The target was a bacterial type II toxin-antitoxin system toxin of the RelE/ParE family.

Target sequence: MTDIDIKKKINAVFFKTPAGHEPVKETLKDLGRPTKTVVGEDIRFVELNWRVDRPYVDRLRSGSGEYEKSVYEVRHTVETLEYRTLFFVYDNLMVLVHFFHKTTRKTPKSELDLSWKRMKEWVHEQKSAENVAKSTRRKK

Starting minibinder sequence: MEELDNSEIGKFLREVVEKDGFMAAYDAVFKMIDEAKDNGEDTKELEKELGNLKKAHVKWLAEEEAKQ

Predicted starting complex, target first:
């Protein structure tokens, strides 16, 4: 078996609330096999091959256009069931914001709204942390 | 492409990869899965071949990295 290192194009990280909770991480941790394995492999594949796109990864749209900037979904098909991992990209990070079992053809608005809310919260916290880091550096 | 088997689905996906690449093959197999579900048909063989296609794709990426 050839074990060749493949360089990641982006790095998956879990969305974290300001309080430190990681709801996607906890959900994925509790998945049974083979679902956990398939989901992990699909996320890793995006890490290795970003800018992969449809139909494996799809960019989600909204009527207001807000989701067009950032939110993508990865399709997981396992044991006849459909799952989605929703994420956005920030610098070289693939930030995992939501995971759900998809039972309808169209992604429900509530799943998109939650993902977009988490994206905005994460970016806000990230930029706040970056500003604090800038203000603590020595000048000169 | 050894990861795709000699089933009719495996042969078809191999031809699609050779002609139009892996993303086209994913498009084909996901459409087959969607149609099978719409028709109440079993998707187990299609899911097996989807898994085989993913393995072939990862191997291909590893081989491309090794050519550097």
């Amino acid at each position: 078996m050839t074990d060749i290192d493949i360089k990641k194009k982006i790095n998956a990280v879990f969305f974290k609330t300001p309080a430190g909770h990681e709801p996607v991480k906890e959900t994925l941790k509790d998945l049974g096999r083979p679902t956990k394995t398939v989901v992990g492999e699909d996320i890793r594949f995006v890490e290795l091959n970003w800018r992969v796109d449809r139909p494996y990864v799809d960019r989600l749209r909204s009527g207001s256009g807000e989701y067009e900037k950032s939110v993508y979904e990865v399709r997981h098909t396992v044991e006849t069931l459909e799952y989605r991992t929703l994420f956005f990209v920030y610098d070289n990070l693939m930030v995992l914001v939501h995971f759900f079992h998809k039972t309808t053809r169209k992604t429900p608005k509530s799943e998109l709204d939650l993902s977009w809310k988490r994206m905005k919260e994460w970016v806000h916290e990230q930029k706040s942390a970056e500003n604090v880091a800038k203000s603590t550096r020595r000048k000169k | 492409m050894e990861e795709l088997d000699n089933s009719e689905i495996g042969k078809f996906l191999r031809e699609v990869v050779e002609k139009d690449g892996f993303m086209a093959a994913y498009d084909a197999v996901f459409k087959m899965i969607d149609e099978a579900k719409d028709n109440g048909e079993d998707t187990k063989e299609l899911e097996k071949e989807l898994g085989n296609l993913k393995k072939a794709h990862v191997k291909w990426l590893a081989e491309e990295e090794a050519k550097q």

All structures and binding effects here were computational predictions, not experimental measurements.

Adding K59R/E65Q to the starting binder was predicted to make binding tighter. Both positions lay on the binder's helix 3. Position 59 had no steady contact with the target as either lysine or arginine. E65 had only grazed target D5, I6 and K7, whereas Q65 rested against I6 and hydrogen-bonded to the K7 backbone. That made the glutamine the likelier contributor, though this candidate did not separate the mutations. Both were carried forward in the running best.

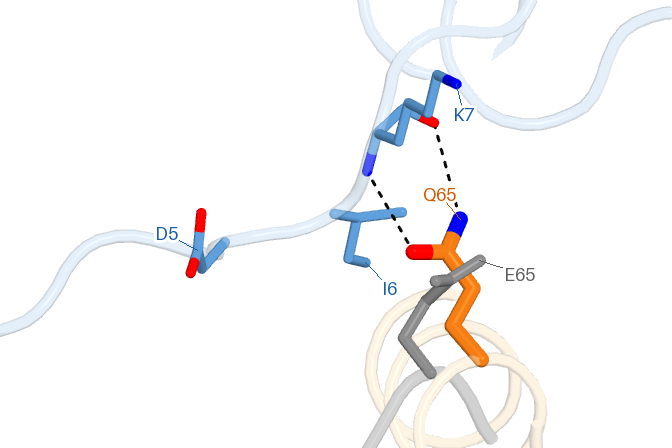
E65Q beside target D5, I6 and K7, with the old side chain in gray, the new one in orange and target residues in blue. Only one of the repeated predictions is pictured each time, with dashes for its possible hydrogen bonds; only those that persist from model to model count as bonds in the text.

In the presence of L50F, predicted binding appeared greatly diminished. The leucine on helix 3 had just brushed target T77, and the phenylalanine made similarly faint contact with target Y56. These contacts did not explain the size of the loss. L50 was kept.

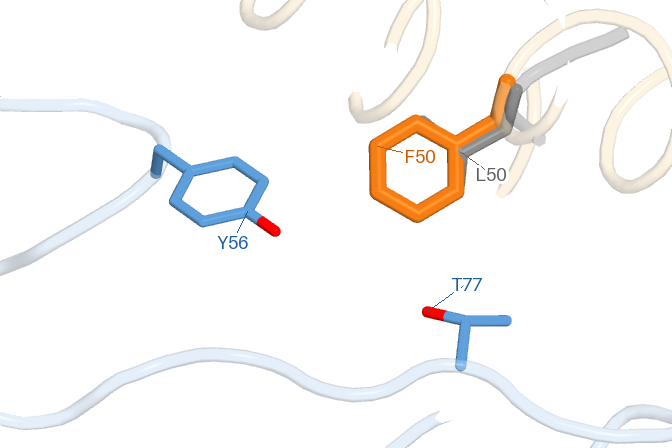
L50F with target Y56 and T77.

By the model's reckoning, the K54R variant was a stronger binder than the running best. The lysine on helix 3 had formed a salt bridge with target D42 and lain against target Y56. Arginine bridged to both E41 and D42, hydrogen-bonded to Y56 and packed against F45. Its broad guanidinium group can donate hydrogen bonds in several directions, which probably suited these neighboring acids. Elsewhere, binder Y26 gained contact with target F45, and binder T43 a hydrogen bond to target T80. K54R joined the running best.

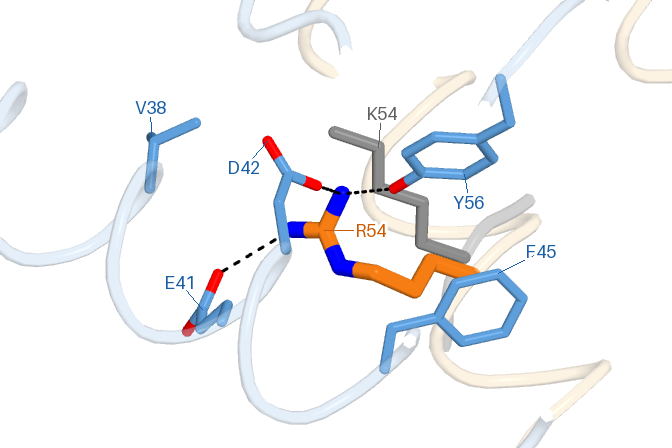
K54R with target V38, E41, D42, F45 and Y56.

Introducing L61Y was expected to make binding much weaker. The leucine on helix 3 had sat against target L48 and N49. Tyrosine contacted I6 and L48 and hydrogen-bonded to the backbones of K7 and L48, but binder T43 lost its bond to target T80. The larger ring may have altered how the binder was seated, at a cost the new bonds did not repay. L61 stayed.

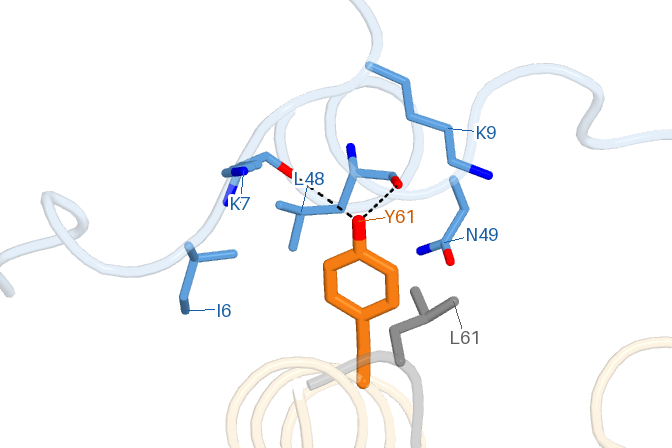
L61Y with target I6, K7, K9, L48 and N49.

With F30Y/L61W, binding appeared sharply reduced in the prediction. F30, on the binder's helix 2, had packed against target P55, Y56 and R75, and binder L61 against target L48 and N49. The variant could not be placed reliably, so its contacts were unknown and neither mutation could be singled out. Both were dropped.

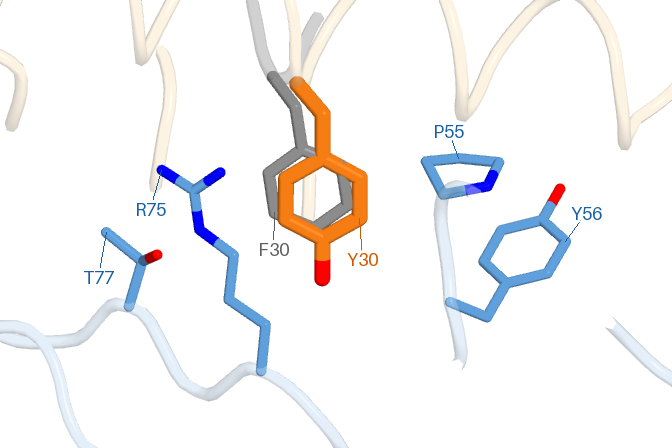
F30Y with target P55, Y56, R75 and T77.

The model rated the I33P variant a far weaker binder than the running best. The isoleucine on helix 2 had rested on T77 in a target strand, and no dependable complex emerged with proline. Proline lacks the backbone NH that a helix needs, so it may have distorted helix 2 as well as removing the isoleucine's packing. I33 was retained.

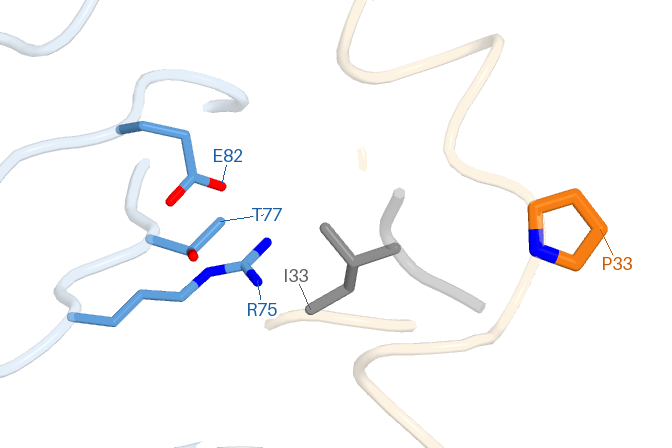
I33P laid onto the earlier design's pose, with target R75, T77 and E82.

Putting Q65E into the binder was predicted to weaken binding. Glutamine had contacted target I6 and K7 and hydrogen-bonded to the K7 backbone, while the restored glutamate only skimmed D5 and K7. An amide can donate a hydrogen bond where a carboxylate cannot, and it brings no negative charge near D5. Since binder R59 was still present, this reversal showed that Q65 helped in its own right, and it was kept.

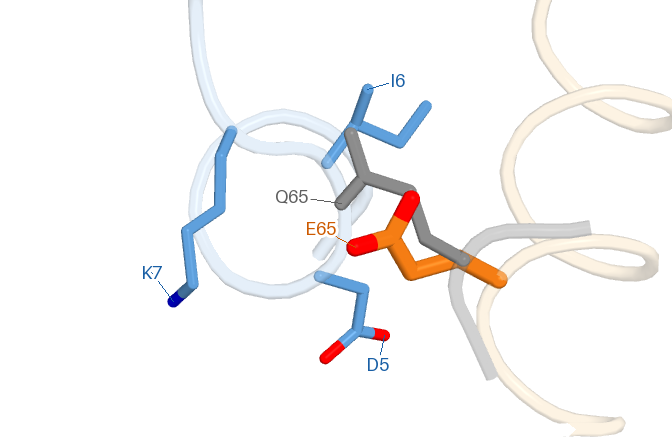
Q65E with target D5, I6 and K7.

In the presence of F30Y alone, modelled binding appeared much diminished. Tyrosine met the same target residues as phenylalanine had, P55, Y56 and R75, but its hydroxyl gained no hydrogen bond there. Binder T43 also lost its bond to target T80, and binder V58 its contact with target F45. The hydroxyl may have been poorly accommodated, disturbing the wider interface. This mutation was enough for a large loss without L61W, and F30 remained.

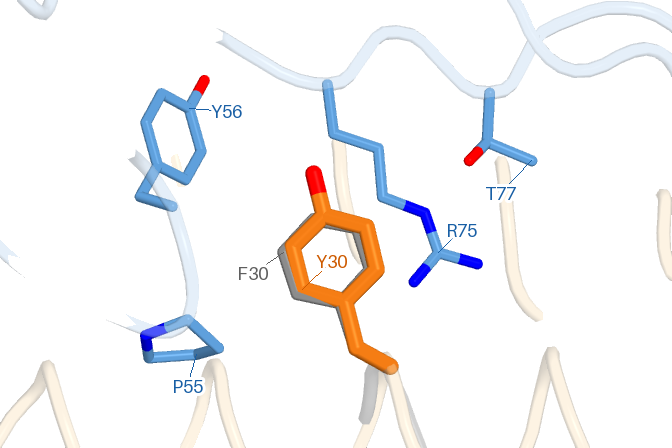
F30Y with target P55, Y56, R75 and T77.

By the model's estimate, the R54Y variant bound far more weakly than the running best. The binder's arginine had engaged target E41, D42, F45 and Y56, and the tyrosine variant had no trustworthy placement. A neutral ring could not replace the salt bridges, which probably accounted for the loss. The mutation was discarded.

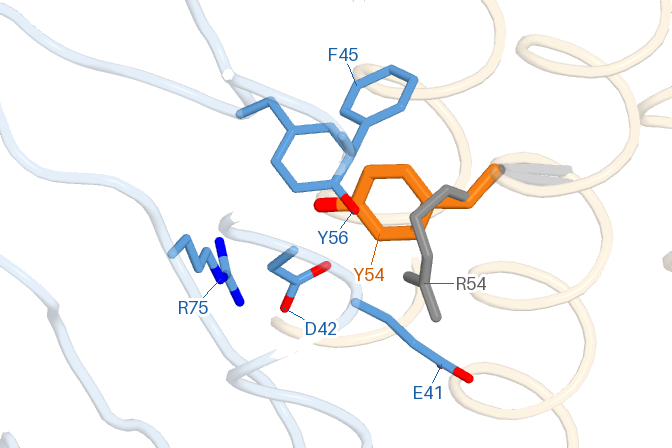
R54Y laid onto the earlier design's pose, with target E41, D42, F45, Y56 and R75.

Adding R54L to the binder was expected to make binding much weaker. Again the model could not settle on a bound arrangement. Leucine offered a greasy surface, but neither a charge for target E41 and D42 nor a hydrogen bond for Y56. With both neutral replacements far behind and lysine also behind, the position seemed to need a positive charge, preferably arginine's. Binder R54 stayed.

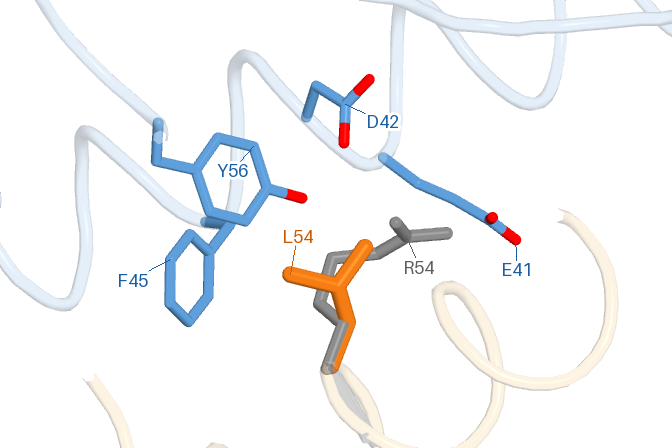
R54L laid onto the earlier design's pose, with target E41, D42, F45 and Y56.

With M23W/K37Y, predicted binding appeared greatly reduced. On helix 2, M23 had lain against target V52, while K37 had hydrogen-bonded to the target's T80 backbone and formed a salt bridge with E82. The variant's binding mode was uncertain. Tryptophan's bulk, the loss of lysine's charge or both could have been responsible, and neither mutation was adopted.

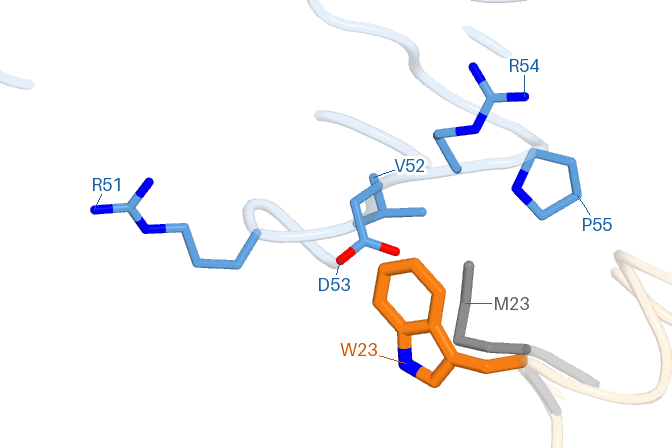
M23W laid onto the earlier design's pose, with target R51, V52, D53, R54 and P55.

The model judged the V58A variant a much weaker binder than the running best. The valine on helix 3 had nestled against target F45 and L48, and alanine gave no reliable complex. A lone methyl group was probably too small to cover this hydrophobic patch. V58 was kept.

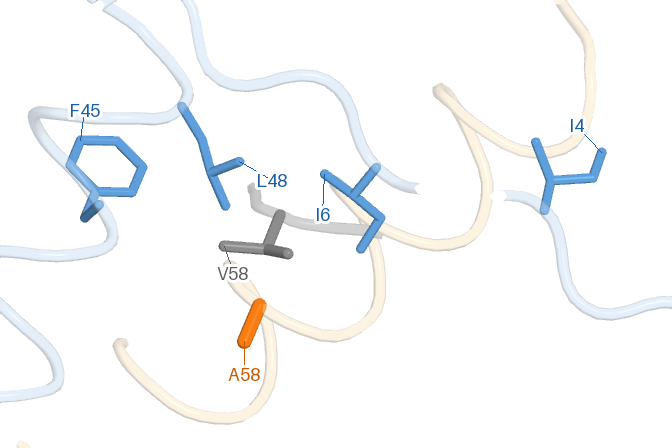
V58A with target I4, I6, F45 and L48.

Introducing D34Y/L61Q was predicted to weaken binding greatly. D34 on helix 2 had formed a salt bridge with target R75, despite lying near the like-charged target E82, and binder L61 had contacted target L48 and N49. No convincing placement was found for the variant. One mutation removed a charge partner and the other put a polar group at a largely hydrophobic contact, so their effects could not be told apart. Both were dropped.

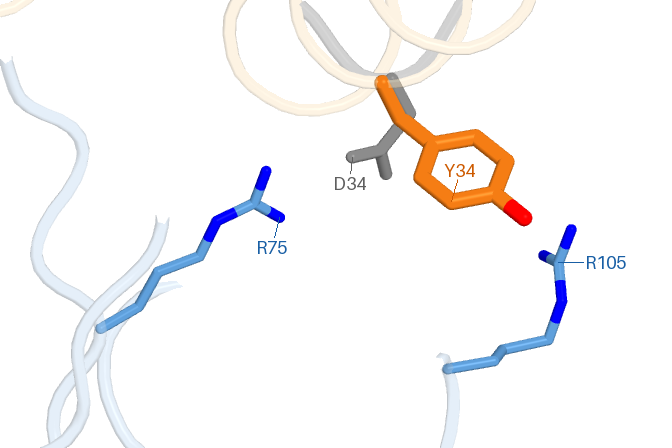
D34Y laid onto the earlier design's pose, with target R75 and R105.

In the presence of I33D, computed binding appeared severely diminished. The isoleucine's contact with target T77 gave way to an unresolved binding mode. Aspartate is short, charged and a poor helix former. As with proline, the loss could have reflected poorer packing, a less stable helix 2 or both. I33 remained.

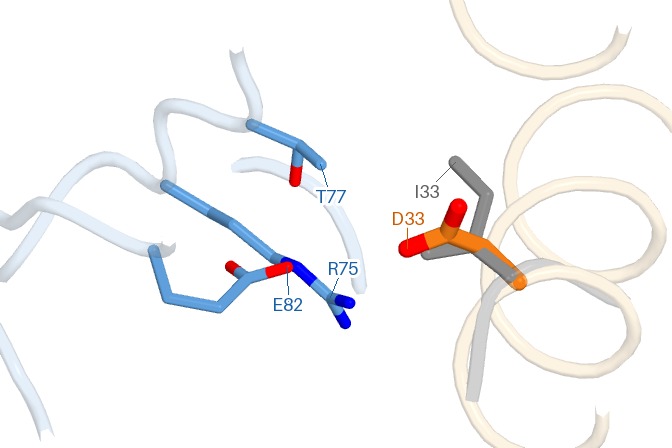
I33D laid onto the earlier design's pose, with target R75, T77 and E82.

By the model's reckoning, the E47Y variant was a far weaker binder than the running best. The glutamate on helix 3 had lain along target T77 and V78 and hydrogen-bonded to the backbone of E79 and T80 in the adjoining loop. Tyrosine touched T77, E79 and T80 but hydrogen-bonded to E82 instead, and the binder shifted. Its new contacts included a salt bridge from binder D38 to target R105, while binder Y26, F30 and I33 came away from target F45, Y56 and T77, respectively. Losing the hold on the loop backbone may have allowed the shift. E47 was retained.

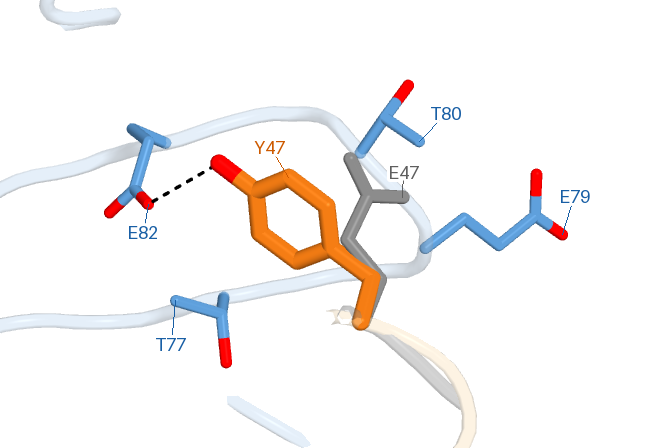
E47Y with the old binder laid onto the new pose, showing target T77, E79, T80 and E82.

Adding E47M to the binder was expected to make binding much weaker. Methionine kept the contact with target T77 but lost glutamate's backbone hydrogen bonds. Binder T43 switched its bond from target T80 to the E79 backbone, and binder Q65 slipped off target I6. A side chain of similar length was apparently no substitute for the carboxylate, and the mutation was discarded.

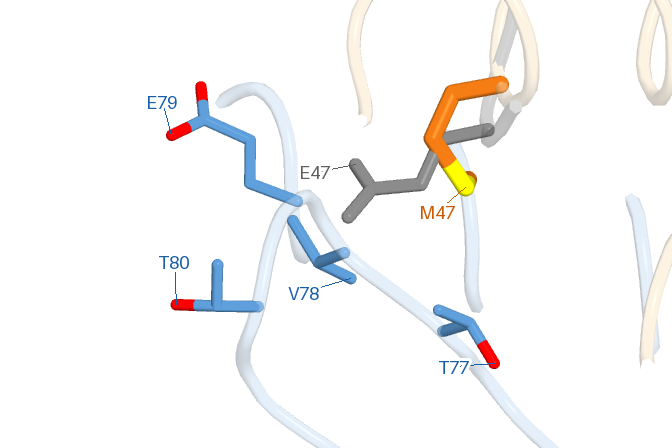
E47M with target T77, V78, E79 and T80.

With E47L, modelled binding appeared much reduced. Leucine rested against target T77 and E79 without hydrogen-bonding to the loop. Binder I33 lost its packing against target T77, binder R54 lost its packing against target E41, and binder K37 came close to the like-charged target R75. Tyrosine, methionine and leucine had all given up glutamate's backbone bonds, suggesting that these held the binder in register. E47 stayed.

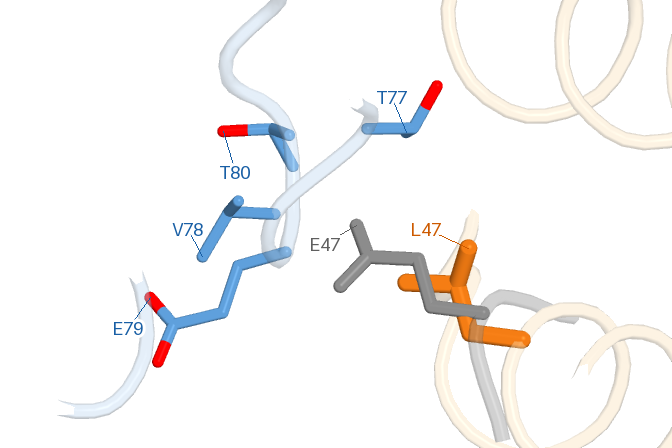
E47L with target T77, V78, E79 and T80.

The model rated the H57N variant a far stronger binder than the running best. The histidine on helix 3 had packed against target F45. Asparagine kept that contact and added a hydrogen bond to target N49, a natural partner because both amides can donate and accept. Helix 2 also rearranged its contacts: binder F22 and M23 reached target F45, M23 left V52 and met N49, and binder Y26 left P55 and Y56. The gain probably reflected both the new bond and repacking around the smaller side chain. H57N was carried forward.

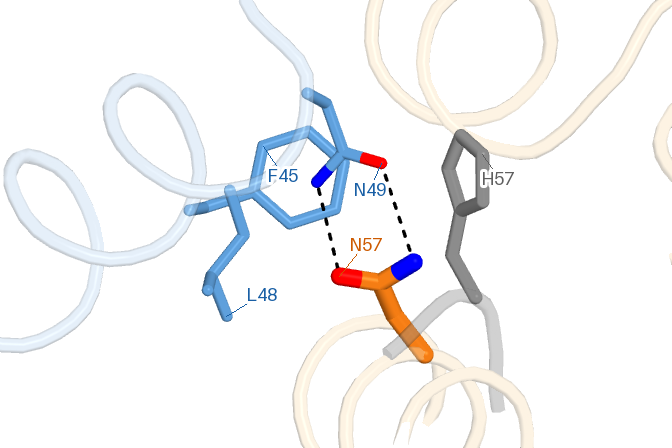
H57N with target F45, L48 and N49.

The best design overall carried K54R/H57N/K59R/E65Q. It had a confidently modelled interface and was predicted to bind far better than the starting binder.

Final sequence: MEELDNSEIGKFLREVVEKDGFMAAYDAVFKMIDEAKDNGEDTKELEKELGNLRKANVRWLAEEQAKQ

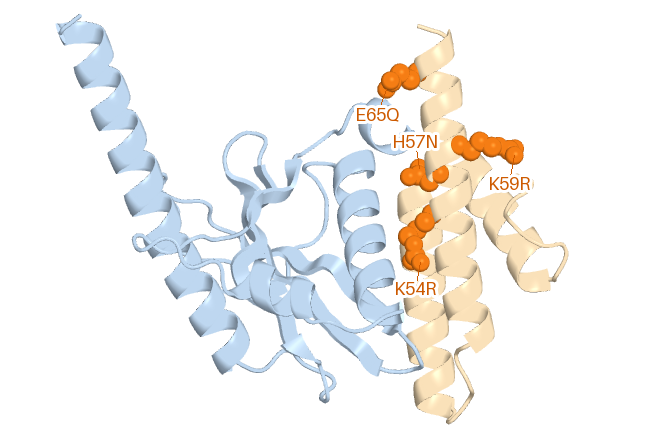
The whole final complex, with the target in pale blue, the binder in pale orange and the side chains that differ from the start as orange spheres.

The predictions favored a binder that covered the target's hydrophobic patch with closely fitting side chains. Binder F22, M23, Y26 and N57 gathered around target F45, while binder V58, L61 and A62 covered target I6, with L61 also reaching L48. Further along, binder F30 lay against target R75, and binder I33 against target T77.

Around this packing, the predictions favored specific polar partners: arginine at binder position 54 for target E41 and D42, asparagine at 57 for target N49, glutamate at 47 for the E79 and T80 backbone, and glutamine at 65 for the D5 and K7 backbone. Binder D27, D34, K37 and D38 formed salt bridges with target R54, R75, E82 and R105, respectively, though none was tested alone, and R59 had no demonstrated role.

The predictions disfavored larger aromatics at binder positions 50 and 61, a hydroxyl on F30, alanine at 58, proline or aspartate at 33, glutamate at 65, and hydrophobic or aromatic replacements for E47 and R54.